An isoleucine on a surface loop sits in the middle of this binding site, with an aspartate two residues before it and an arginine two residues after. It belongs to the target, a secreted nuclease from Parabasalia, and the binder facing it is a helical minibinder of 81 residues.

Target sequence: MFFLSLILWRINLLNSRPRLQETTKERLKRLYKDHIVRSYDKARTEMYNEVDCDNNQLQLIYSGTTYSWTCHGTKKPSATEINAEHIVPQSTFNSKTPMVSDLHHLLPASSKLNNMRSNYNFTEVEYDDCAQFCRDMSCSKDRPSDPDQYSCLTSDRKWMPMKQDRGRVARSILYFYTMYDEYPITVGDVALFKKWNKEYLPGAWEIERNERLNISQGNRNPYIDDPSLVDEAFP

Starting binder: MSAAEARRRLRRLLRRLLALRRRLERRTRATGGRFRFDAEYLTRKIGNLRAIIRFNNADFLRRAVGFFLKIVRRAAARAAE

Predicted complex (target, then binder):
Amino acid sequence: MFFLSLILWRINLLNSRPRLQETTKERLKRLYKDHIVRSYDKARTEMYNEVDCDNNQLQLIYSGTTYSWTCHGTKKPSATEINAEHIVPQSTFNSKTPMVSDLHHLLPASSKLNNMRSNYNFTEVEYDDCAQFCRDMSCSKDRPSDPDQYSCLTSDRKWMPMKQDRGRVARSILYFYTMYDEYPITVGDVALFKKWNKEYLPGAWEIERNERLNISQGNRNPYIDDPSLVDEAFP
Amino acid sequence: MSAAEARRRLRRLLRRLLALRRRLERRTRATGGRFRFDAEYLTRKIGNLRAIIRFNNADFLRRAVGFFLKIVRRAAARAAE
């Protein structure tokens, strides 16, 4: 009787305490995961025509360029030129809803560069270890004079985005594994994404896109609003 | 459901969220902060809902009704604890 009372008191205290001691990652999931879910087809239409279209230019990841596109329409670009990049590849979550249509990790890309990245993991290497340098709509084995302005397929088949995209990639990945924490991180090293988040603070377009998605999807990526949350959520 | 009907439902959900946030704010003061994050969450969702009501796309507005109904139900349950 006495021993059971002490055990029940400790169990009650522990049950109270874990719930009251929500981690930062758990709080961010609770506050930011829920959103207005579209089908994949409708999410891409919204992406191409509203979210990523500004002043009749479609904003692209990896290529360092934009694509002329009339905003506010209902069409999709030719898939031979532009397609949709899942920063976290569809295969890692079996194309399940809502992950497949979550625009916080789904962005327009040059089809050439998106196909070159394929589903490869992200990395950072010296340029001597790049097999292909990619910009705009093309890739070349020849190292350019300004390789910082290129995305790279590495010799061991990994993807190094150009510098201007690294922070955005990192914050999209960390968002994904915060909101969908049932999935293991398989797209690269957490330490790399934490490093990129610190090195490459959110740019003006990344911030504007987060505002647009707050309206269009009903949720934000909190790591864009406050990059310091990354180290709290991924200690 | 039409866009007009969906918008009317969203306006009703907005009034319910405003009332629930006021209740959670009172409970936060009475309990030394227990419901602070819940009240902050509703503040963000109220602002978000006000922006969404202005949309004219019926499919989007219908999806938004379902989304905000879940939020109202969760907030009501939380406020009753």

The isoleucine is target I36, and its loop, from D34 to R38, lies against helix 3 of the binder. Binder helix 2 reaches from target R27, L31 and Y32 to a second stretch, N214 to G218. All structures and effects on binding here are a prediction model's presumably sensible guesses, and none is measured. Each variant is made from and compared with the template, meaning the best design so far.

Problem: Binder F67, in helix 3, rests against target D34, H35 and I36. What does F67N do?

Solution: Predicted binding is reduced, and the variant cannot be placed on the target with confidence. A small, polar amide probably cannot replace the broad face that a phenyl ring offers this loop.

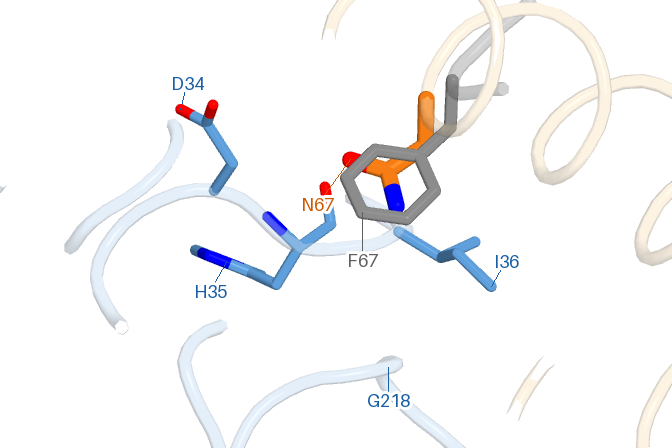
F67N beside target D34, H35, I36 and G218, with the old side chain in gray, the new one in orange and target residues in blue. Dashes in these pictures mark polar contacts in a single prediction; the text counts only contacts that most of the models share.

Problem: Farther along helix 3, binder R74 forms a salt bridge with target D34. How does R74Y fare?

Solution: Predicted affinity falls, and no reliable bound structure emerges. Tyrosine can donate a hydrogen bond but has no positive charge, so the likely cost is the lost attraction to the aspartate.

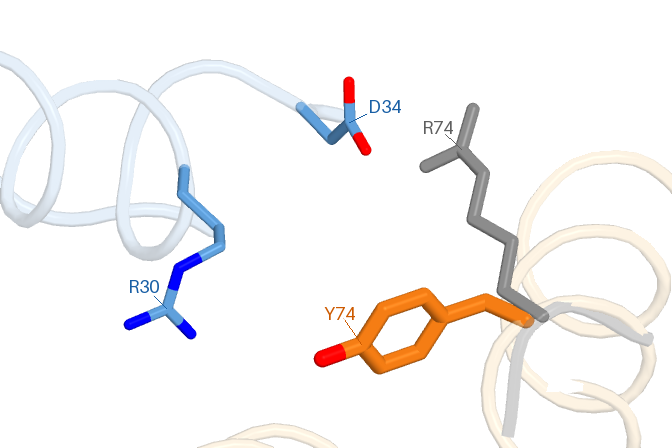
R74Y, laid onto the template's pose, with target R30 and D34.

Problem: F67Y adds a hydroxyl to the binder ring that lies on target D34, H35 and I36. What follows?

Solution: The mutation reduces predicted binding and leaves the binder's placement uncertain. An aromatic ring alone is apparently not enough. The hydroxyl may crowd the loop, or be shut away from water without a partner.

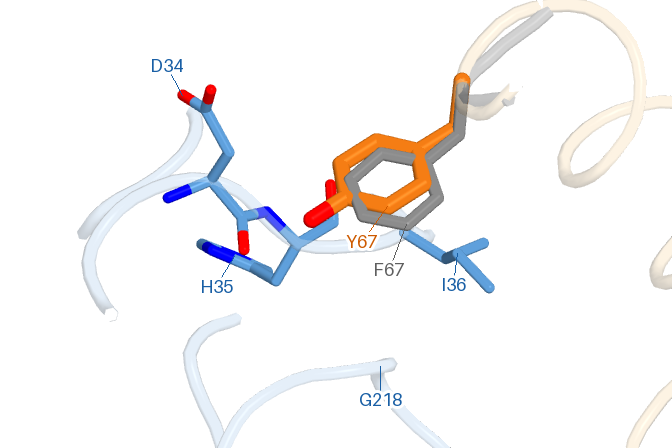
F67Y, laid onto the template's pose, with target D34, H35, I36 and G218.

Problem: Binder N48, in helix 2, hydrogen bonds to the backbone of target N214. What is the effect of N48H?

Solution: Predicted affinity falls. The modelled complex is too uncertain to show new contacts, but a bond to backbone needs a precise distance and angle, which the bulkier histidine may miss.

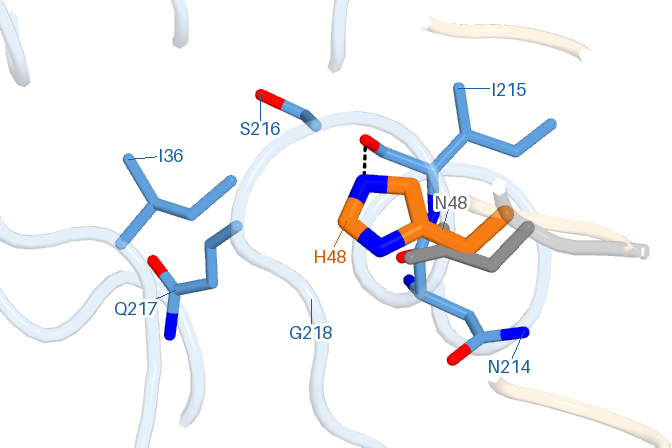
N48H with target I36 and the stretch from N214 to G218.

Problem: Binder R44, in helix 2, hydrogen bonds to target Y32. What happens with R44K, which keeps the charge?

Solution: Predicted binding is improved, and this variant becomes the template. K44 keeps the hydrogen bond and also lies against target L31 and Y32. Nearby, binder E40 gains contact with target L31, while binder Y41 and K45 gain hydrogen bonds to target D34, the latter to its backbone. The slimmer lysine plausibly lets helix 2 settle more closely.

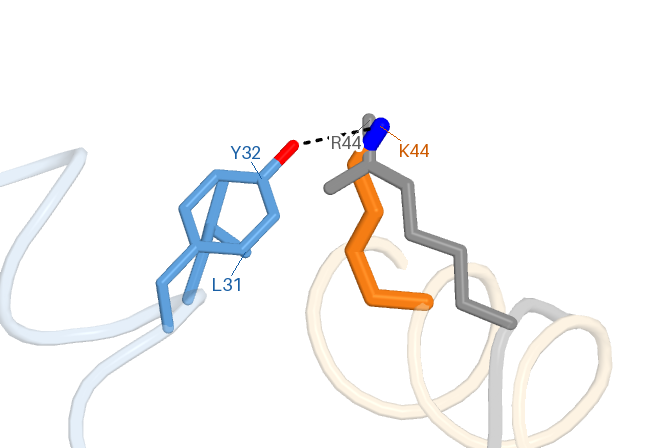
R44K with target L31 and Y32.

Problem: Binder F55, in the loop between helices 2 and 3, leans on target I215. How does F55W compare?

Solution: With tryptophan, predicted affinity falls. W55 still meets I215, and binder Y41 gains packing against target D34, so the contacts do not explain the loss.

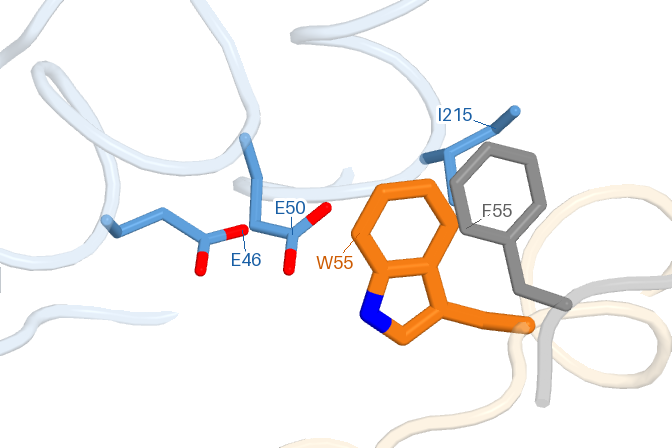
F55W with target E46, E50 and I215.

Problem: Binder E40, in helix 2, makes a salt bridge with target R30 and touches target L31. What comes of E40D?

Solution: Predicted binding is greatly reduced, with no trustworthy arrangement of the two chains. Aspartate has the same charge but is one methylene shorter, which suggests that this position needs reach, both to meet the arginine and to cover the leucine.

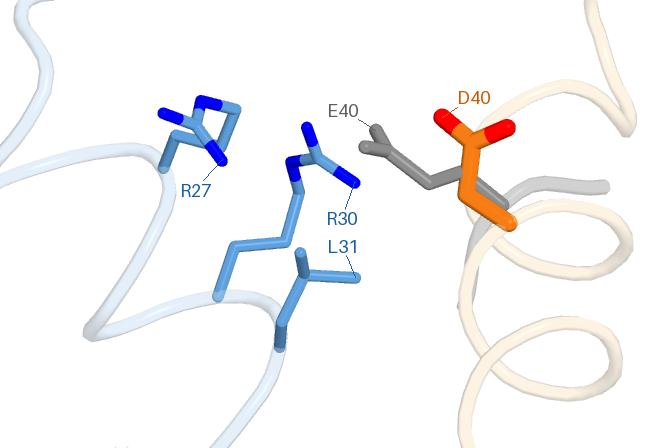
E40D with target R27, R30 and L31.

Problem: Binder A64, in helix 3, only grazes target I36. What does A64T do?

Solution: Predicted affinity falls, even though T64 now sits against I36. The added contact does not account for this. One possibility is that threonine, branched at its beta carbon, suits the helix less well than alanine.

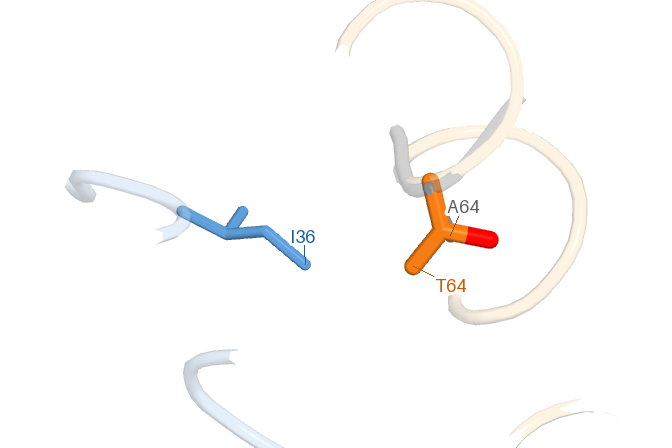
A64T with target I36.

Problem: F67I puts an aliphatic side chain where the binder's ring covers target D34, H35 and I36. What is the result?

Solution: There is a steep fall in predicted affinity, and the binding mode is uncertain. Since asparagine, tyrosine and isoleucine all lose to phenylalanine, the position seems to need a side chain that is both flat and wholly nonpolar.

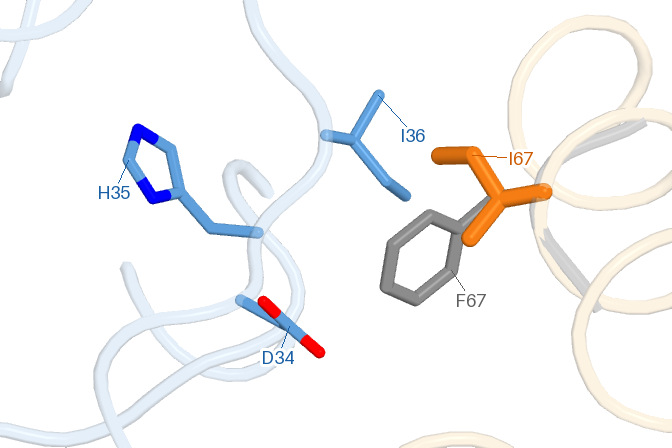
F67I, laid onto the template's pose, with target D34, H35 and I36.

Problem: Binder A51, in helix 2, makes faint contact with target N214 and I215. How does A51W fare?

Solution: Predicted binding is sharply reduced. W51 presses on target I215 and binder F37 gains contact with target R27. However, binder E40 loses its salt bridge to target R30, and both E40 and K44 come away from target L31. The large indole may tilt helix 2, so that a local gain costs contacts several turns away.

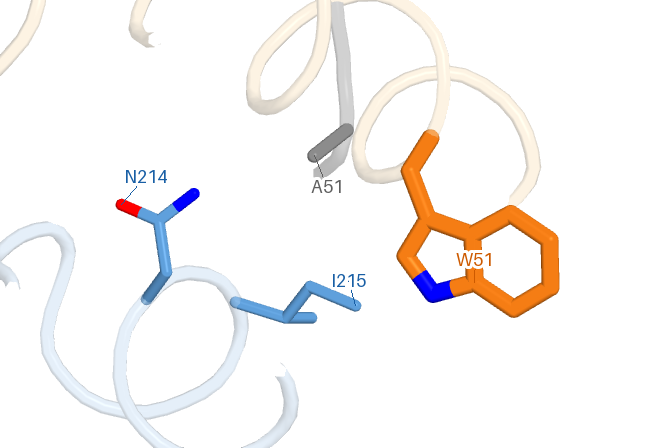
A51W with target N214 and I215.

Problem: Binder R63, in helix 3, lies against target I36 and close to target K42. What is the effect of R63L?

Solution: Predicted affinity rises, and the mutation joins R44K in the template. L63 keeps the contact with I36 without bringing a positive charge near K42, which is the likely benefit. Elsewhere the changes are mixed: binder Y41 gains packing against target D34, binder E40 comes near the like charge of target E22, and binder N48 loses its bond to the target N214 backbone.

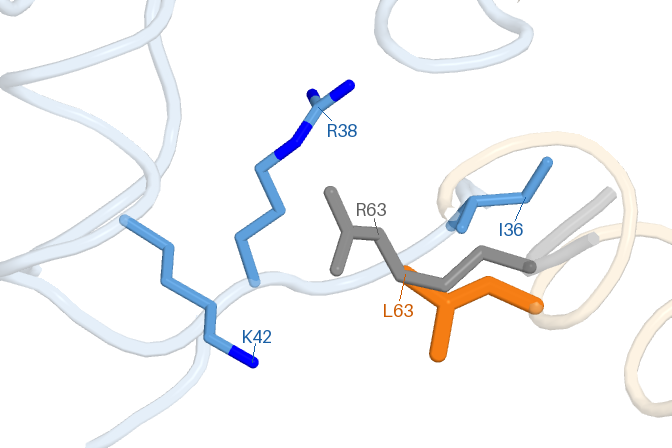
R63L with target I36, R38 and K42.

Problem: Binder F60, early in helix 3, contacts target I36, R38, I215 and S216. What happens with F60T?

Solution: Predicted binding is greatly improved, making this variant the new template. T60 hydrogen bonds to target R38 and rests on target S216. R38 also gains a salt bridge with binder D59 and contact with binder L63, although D59 now sits near the like charge of target E46. Removing the ring probably makes room for the arginine to meet polar partners, which appears to be worth more than the lost packing.

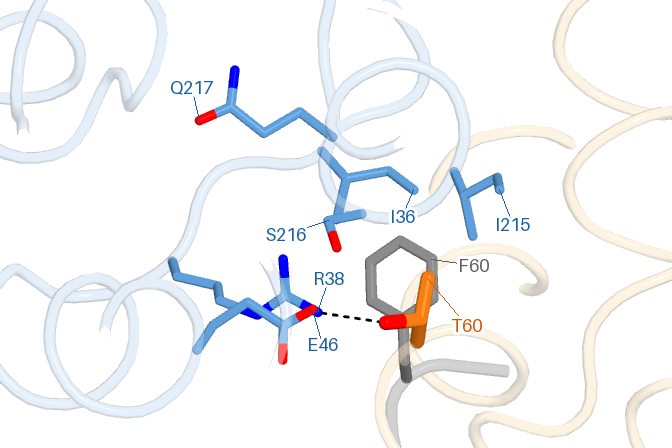
F60T with target I36, R38, E46 and I215 to Q217.

Problem: Binder R23, in helix 1, has no lasting contact with the target. What does the charge reversal R23E do?

Solution: Predicted binding is essentially unchanged, and the template keeps arginine. E23 also finds no consistent partner, presumably because the position is too far from the interface for its charge to matter.

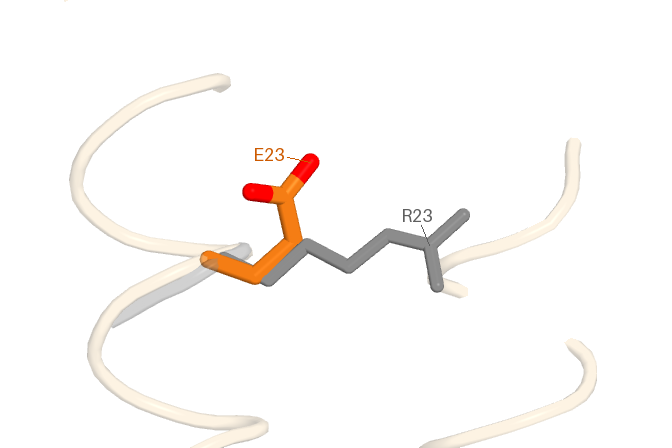
R23E, with no target residue close enough to be drawn.

Problem: Binder K44 lies along target L31 and Y32 and hydrogen bonds to the latter. How does K44V compare?

Solution: Predicted affinity falls a long way, and the variant has no dependable placement. Valine is short and its side chain cannot hydrogen bond. Arginine and lysine both bond to Y32, so length and a donor at the tip probably matter here.

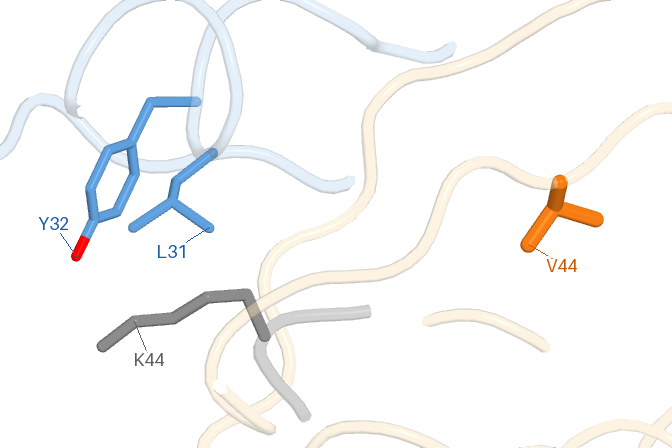
K44V, laid onto the template's pose, with target L31 and Y32.

Problem: A51L enlarges the binder alanine that brushes target N214 and I215. What follows?

Solution: The mutation leaves predicted binding about the same and is not carried forward. L51 still only skims those two residues, while binder N48 regains its bond to the target N214 backbone. The position seems to tolerate a flexible leucine, though not a larger, rigid tryptophan.

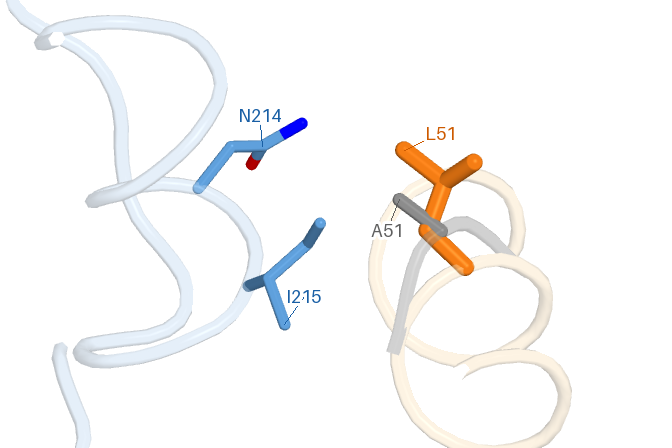
A51L with target N214 and I215.

The best design overall carries R44K, R63L and F60T, and its predicted binding is greatly improved over the start.

Final binder: MSAAEARRRLRRLLRRLLALRRRLERRTRATGGRFRFDAEYLTKKIGNLRAIIRFNNADTLRLAVGFFLKIVRRAAARAAE

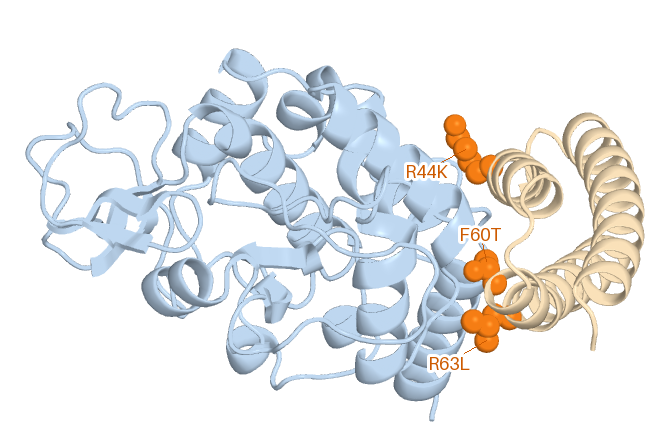
The final complex, with the target in pale blue, the binder in pale orange and the side chains changed by R44K, F60T and R63L as orange spheres.

Along the target loop from D34 to R38, the predictions favor a binder helix 3 that is nonpolar in the middle and polar at both ends. Binder F67 and L63 cover target I36, with a plain phenyl ring preferred at 67 and an uncharged side chain at 63, near target K42. At one end, a positive charge at binder 74 pairs with target D34. At the other, a small hydrogen-bonding residue at binder 60 and an acid at 59 engage target R38.

On binder helix 2, the predictions favor long, slender charged side chains: glutamate at 40 for target R27, R30 and L31, and lysine at 44 for target L31 and Y32. Binder Y41 and K45 add hydrogen bonds to target D34, though no variant tests them. Near target N214 and I215, asparagine is preferred to histidine at binder 48, and alanine is enough at 51.

The changes to avoid, by these predictions, are shortening binder 40 or 44, replacing F67, removing the charge at 74, and adding bulk with tryptophan at 51 or 55 or threonine at 64. In the modelled complexes, matching the reach and polarity of each side chain to its partner does more than adding contact surface.